# Side-chain swaps in an antibody Fv against a putative ArsR family regulator

The target was a putative bacterial transcriptional regulator of the ArsR family: MTATTDPSAAPECVHPEAVERVVRNAPAPAEVATVAALFKLLGDPTRARLLYALLEAGELCVCDLAAATGTSETTVSQALRLLRGADVVDGRREGRNVFYRLADSHVRMLLEVSRTHVSHPTGLEPR

The starting Fv, with VH and VL each numbered sequentially: VH: QVQLQQSGAELVRPGTSVKISCKASGYTFTDHLMGWVKQRPGHGLEWIGDIHPFFGRTNYNEKFKGKATLTADTSSSTAYMQLSSLTSEDSAVYFCATENGELDYWGQGTTLTVSS VL: DIQMTQSSSSFSVSLGDRTTITCKASEDISNVLAWFQQKPGNAPRLLISGATTLQTGVPSRFSGSGSGKDYTLSITSLQTEDVATYYCQQGYDDLLTFGGGTKLEIK

Nobody measured binding here, and every structure and outcome came from computational prediction.

Step 1. The starting Fv was the first template, the design to beat. VL tyrosine 92 went to phenylalanine and VL leucine 95 to isoleucine, both in CDR-L3. The tyrosine had touched target Val62 and hydrogen-bonded to target Asn97, while the leucine lay against target Arg93. The pair was predicted to impair binding. VL Phe92 only grazed target Ser77, and VL Ile95 found no steady partner. Losing the hydroxyl may have mattered, but neither swap was tried alone.

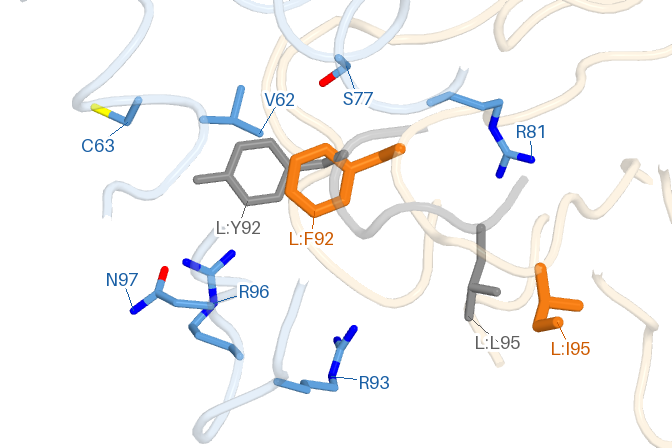
VL tyrosine 92 to phenylalanine and leucine 95 to isoleucine near target Val62, Arg93 and Asn97, with old side chains gray, new ones orange and target residues blue. Only one of the repeated predictions is pictured each time, with dashes for its possible hydrogen bonds; the discussion ignores those that don't recur across predictions.

Step 2. In CDR-H2, VH phenylalanine 55 became proline and VH asparagine 59 became aspartate. The ring had rested on target Ala37 and Ala86, the asparagine on target Arg84. This design scored below the template. VH Asp59 formed a salt bridge with target Arg84, but VH Pro55 reached only target Ala86, so the new charge pair perhaps could not repay the lost nonpolar contact.

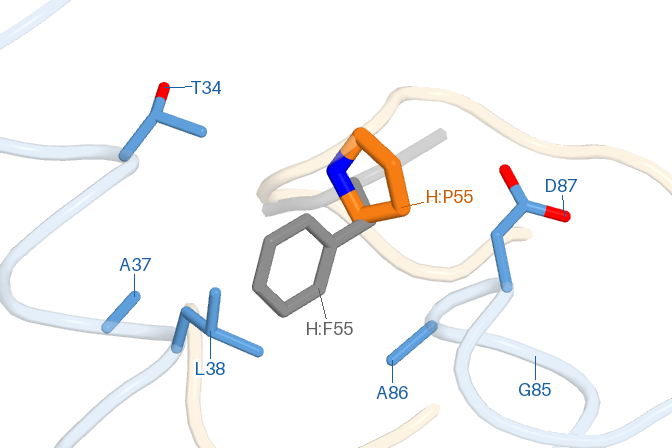
VH phenylalanine 55 to proline, with target Ala37, Leu38 and Ala86.

Step 3. A single CDR-H2 swap took VH histidine 52, which sat against target Gly85, to asparagine. The result was expected to be a much weaker binder. No reliable binding position emerged, leaving no contacts to inspect. A glycine exposes the helix backbone, and a flat ring may have covered it better than a small amide could.

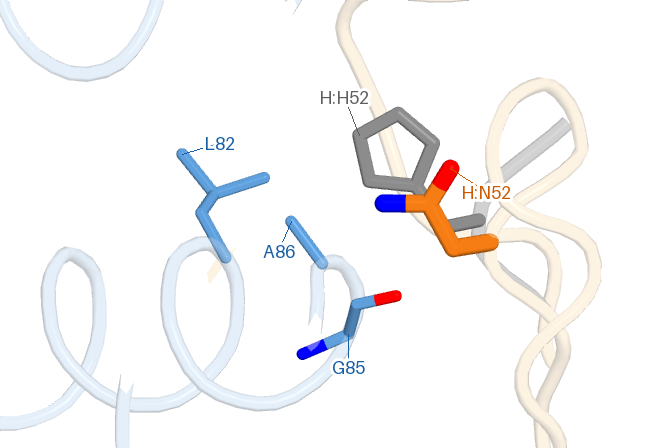
VH histidine 52 to asparagine, with target Leu82, Gly85 and Ala86.

Step 4. VL glycine 91, whose backbone hydrogen-bonded to target Ser77, was changed to proline. That was predicted to impair binding. The bond survived, but VL Asp93 and VL Leu95 both lost touch with target Arg93. Proline restricts the backbone and probably shifted the rest of CDR-L3.

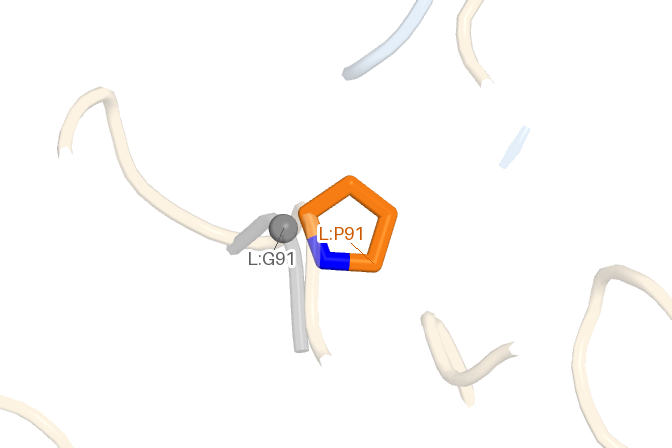
VL glycine 91 to proline, with no target residue near enough to draw.

Step 5. Next came VL aspartate 94 to tryptophan. The aspartate had a salt bridge to target Arg84 and a backbone hydrogen bond to target Arg81. The swap was predicted to improve binding, and this design became the template. The indole spread over target Arg84, Gly91, Arg92, Arg93, Val98 and Tyr100. In this setting, the broad contact apparently outweighed the aspartate's bonds and a lost salt bridge between VH Asp50 and target Arg81.

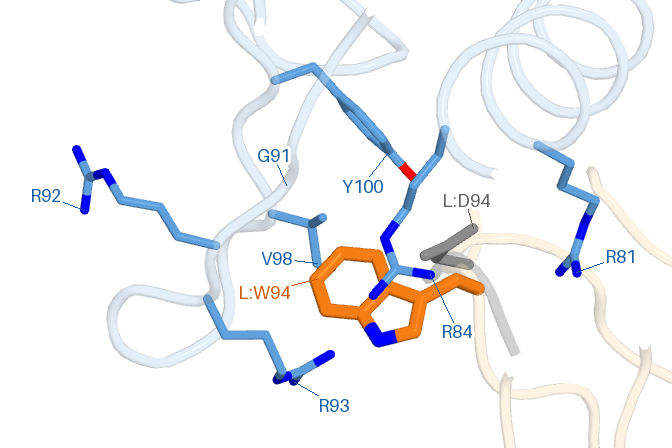
VL aspartate 94 to tryptophan, with target Arg84, Arg93, Val98 and Tyr100.

Step 6. VH arginine 57 to glutamate was paired with VL tyrosine 92 to tryptophan. In this template the arginine formed salt bridges with target Asp87 and Asp90 while lying against target Arg84 and Gly85, and the tyrosine touched target Val62 and Val98. The design scored far below the template. VL Trp92 kept both valine contacts, but VH Glu57 put a negative charge beside target Asp87. Repulsion was a plausible cause, though VL Val32 also came away from target Glu73 and Thr74.

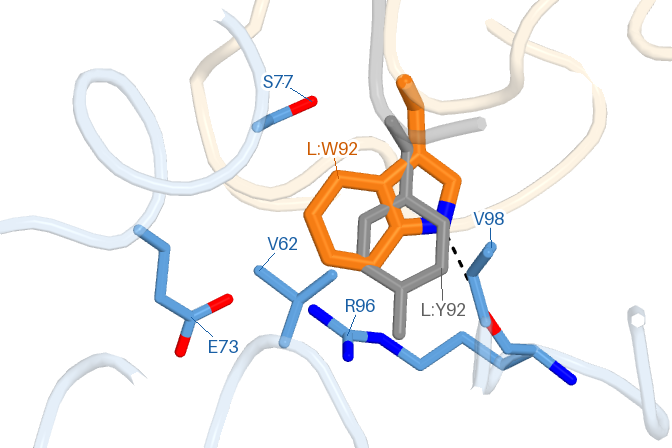
VL tyrosine 92 to tryptophan, with target Val62, Arg96 and Val98.

Step 7. VH histidine 32 in CDR-H1 became tyrosine, and VH phenylalanine 54 in CDR-H2 became valine. The histidine had only brushed target Leu82, whereas the phenylalanine covered target Ala33, Thr34 and Ala37. Predicted binding was essentially unchanged, and the template stayed. VH Tyr32 remained peripheral and VH Val54 kept only target Ala37. Neighbouring VH Phe55 picked up target Thr34 and Leu38, which may have compensated.

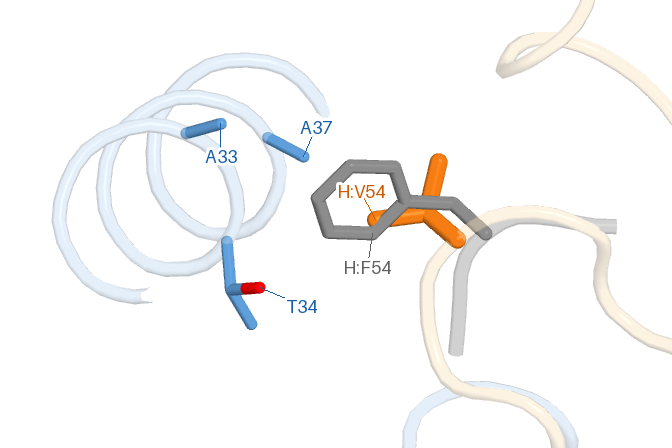
VH phenylalanine 54 to valine, with target Ala33, Thr34 and Ala37.

Step 8. Here VH phenylalanine 55 went to leucine and VL aspartate 93 to asparagine. The ring had lain on target Ala37 and Ala86. The aspartate had a salt bridge to target Arg93, a backbone bond to target Arg81 and contact with target Val98. Together the swaps were predicted to impair binding severely. The Fv could not be placed with confidence, so whether the lost ring or the lost charge mattered more remained open.

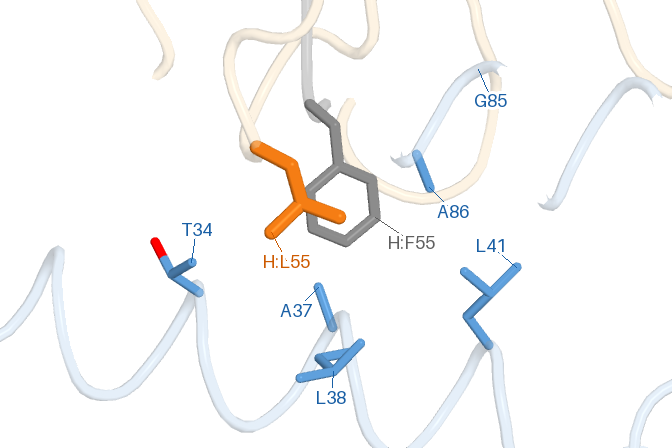
VH phenylalanine 55 to leucine, with target Ala37, Leu38 and Ala86.

Step 9. VH arginine 57 was swapped to glycine, and VH glycine 101 in CDR-H3 to asparagine. The arginine had paired with target Asp87 and Asp90 but also crowded the like-charged target Arg84, and the glycine backbone had bonded to target Gln78. This design was expected to be a stronger binder and became the template. VH Gly57 made a backbone-to-backbone hydrogen bond with target Gly85, VH Asn101 bonded to target Gln78, and VH Phe55 reached target Leu38. Dropping the long side chain may have let CDR-H2 settle closer, although the gain could have come from either swap.

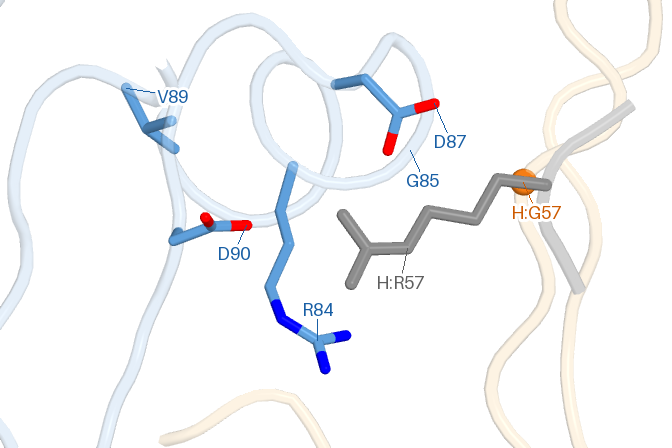
VH arginine 57 to glycine, with target Arg84, Gly85, Asp87 and Asp90.

Step 10. The swaps were VH histidine 32 to methionine and, in CDR-L1, VL asparagine 31 to serine. The old residues had just skimmed target Leu82 and Thr74, respectively. The design scored below the template. Both replacements made the same faint contacts, so the interface offered no explanation.

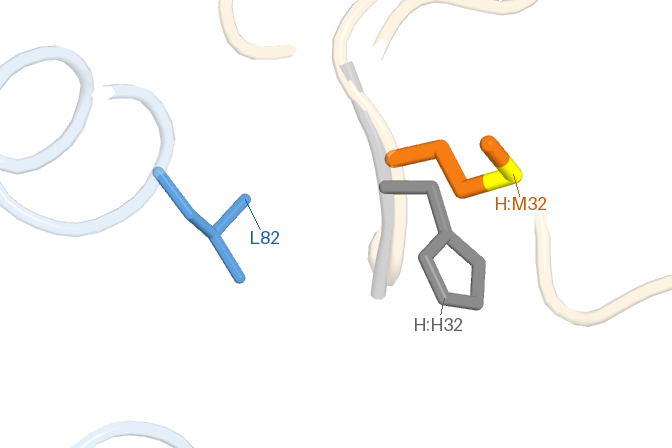
VH histidine 32 to methionine, with target Leu82.

Step 11. VH phenylalanine 55, now against target Ala37, Leu38 and Ala86, was changed alone to arginine. A much weaker binder was predicted. The arginine left that patch for a salt bridge with target Asp87, and VH Gly57 lost its bond to target Gly85. A charge pair was apparently a poor substitute for a ring covering nonpolar helix surface.

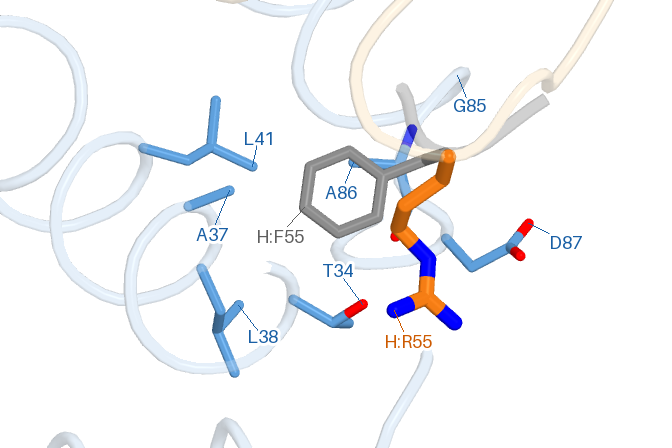
VH phenylalanine 55 to arginine, with target Ala37, Leu38, Ala86 and Asp87.

Step 12. VH glycine 57 became asparagine, and VL glycine 50 in CDR-L2 became alanine. The first had bonded through its backbone to target Gly85, and the second had lightly touched target Thr74. The pair scored far below the template. Yet VH Asn57 hydrogen-bonded to target Gly85 and Asp87, and VL Ala50 met target Thr74 more fully. VH Phe55 lost target Leu38, hinting that added bulk at one or both sites disturbed a close fit.

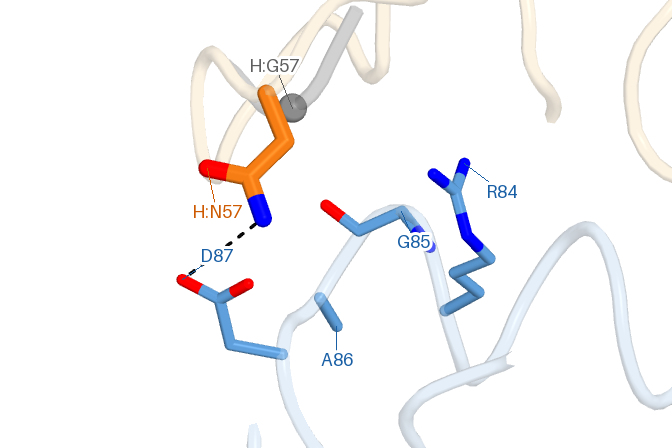
VH glycine 57 to asparagine, with target Gly85 and Asp87.

Step 13. VH aspartate 31 to serine came with VH phenylalanine 55 to glycine. The aspartate, in CDR-H1, had formed a salt bridge with target Lys40, and the ring had covered target Ala37, Leu38 and Ala86. The swaps were predicted to impair binding sharply. No dependable arrangement of the complex was found, perhaps because adjacent loops each lost an anchor on the same target helix.

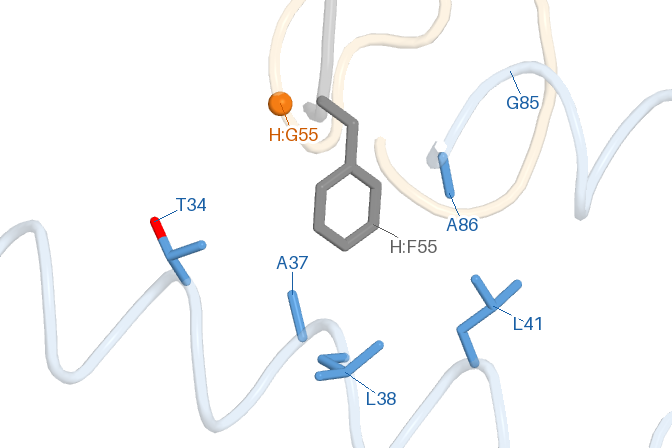
VH phenylalanine 55 to glycine, with target Ala37, Leu38 and Ala86.

Step 14. VL glutamate 27 in CDR-L1 went to glutamine, and VL tryptophan 94 went back to aspartate. The glutamate had a salt bridge to target Arg93, and the indole lay across target Arg84, Gly91, Arg92, Val98 and Tyr100. The design scored above the template and replaced it. VL Gln27 rested on target Arg96 and bonded to its backbone, while VL Asp94 and VH Asp50 both formed salt bridges with target Arg84. With VH Arg57 gone, charge pairing there may have become more favorable, but the glutamine could equally have supplied the gain.

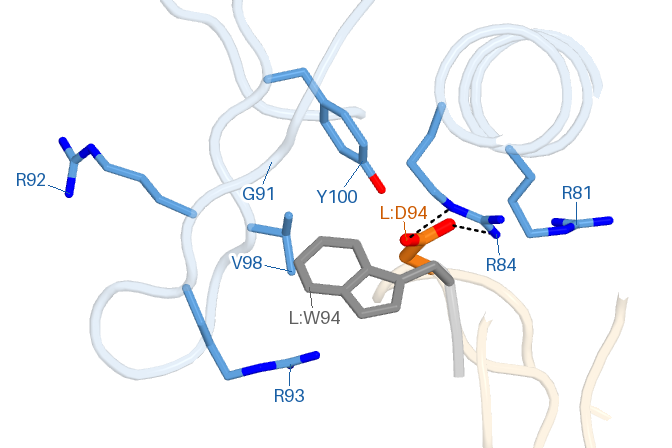
VL tryptophan 94 to aspartate, with target Arg84, Val98 and Tyr100.

Step 15. VH histidine 52 became valine and VH phenylalanine 55 became glutamine. The histidine had touched target Leu82 and Gly85, the phenylalanine target Ala37 and Ala86. This was expected to be a weaker binder. VH Val52 kept both contacts, but VH Gln55 gave up target Ala37 and bonded to target Asp87. VH Gly57 lost its bond to target Gly85 and VH Asp50 its bridge to target Arg84, suggesting that the loop had shifted.

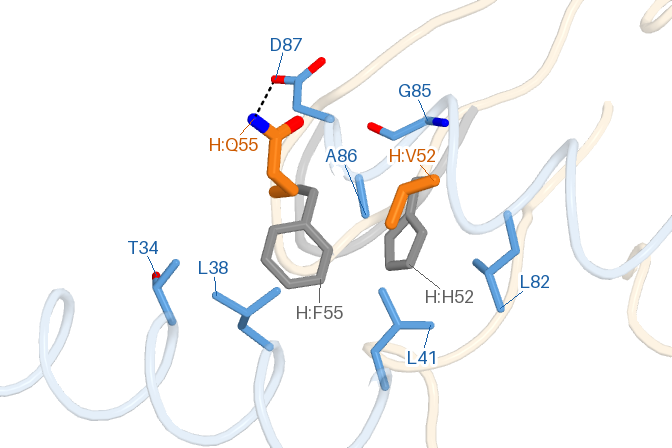
VH phenylalanine 55 to glutamine and histidine 52 to valine, with target Leu82, Gly85, Ala86 and Asp87.

Step 16. VH aspartate 31 went to valine and VL aspartate 93 to threonine. They had formed salt bridges with target Lys40 and Arg93, respectively. The design scored far below the template. VH Val31 only grazed target Lys40 and Leu82, while VL Thr93 touched target Val98 and made a backbone bond to target Arg81. Losing the charge pairs probably hurt, though their shares could not be separated.

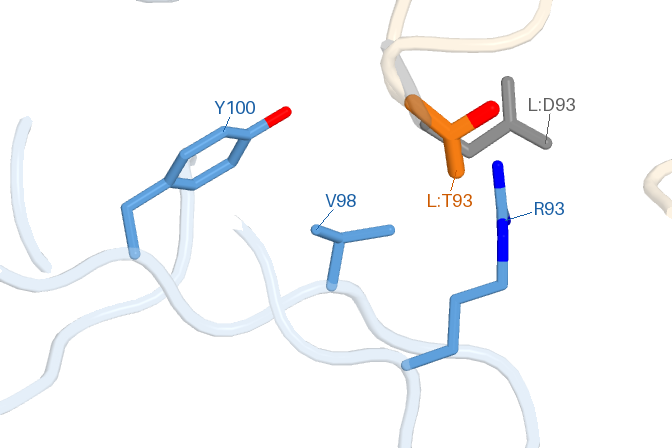
VL aspartate 93 to threonine, with target Arg93, Val98 and Tyr100.

The best design was that of step 14, which carried VH Gly57, VH Asn101 and VL Gln27. It had a confidently modelled interface and was expected to be a far stronger binder than the starting Fv.

Its sequence was: VH: QVQLQQSGAELVRPGTSVKISCKASGYTFTDHLMGWVKQRPGHGLEWIGDIHPFFGGTNYNEKFKGKATLTADTSSSTAYMQLSSLTSEDSAVYFCATENNELDYWGQGTTLTVSS VL: DIQMTQSSSSFSVSLGDRTTITCKASQDISNVLAWFQQKPGNAPRLLISGATTLQTGVPSRFSGSGSGKDYTLSITSLQTEDVATYYCQQGYDDLLTFGGGTKLEIK

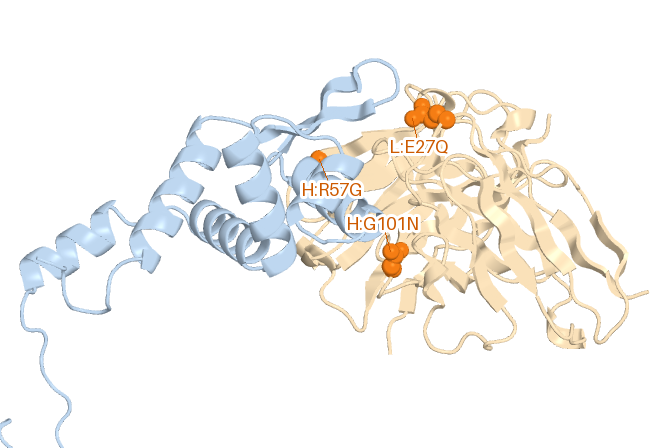
The final complex, target pale blue and Fv pale orange, with side chains that differ from the start as orange spheres.

The predictions favored rings in CDR-H2 against the target's helices: VH Phe55 on target Ala37 and Ala86, and VH His52 on target Leu82 and Gly85. Every design that replaced either scored lower, whereas a smaller nonpolar residue seemed tolerable at VH 54. They also favored acids facing the target's basic residues, with VH Asp31 at target Lys40, VL Asp93 at target Arg93, and VH Asp50 and VL Asp94 at target Arg84. That evidence came from contacts and paired swaps, and tryptophan also served at VL 94 in an earlier template.

Elsewhere, the favored design had glycine at VH 57, VL 50 and VL 91, amides at VH 101 and VL 27 beside target Gln78 and Arg96, and VL Tyr92 against target Val62 and Asn97. The predictions argued against proline at VL 91, against an acid beside target Asp87, and against giving up nonpolar contact at VH 55 for a new salt bridge or hydrogen bond.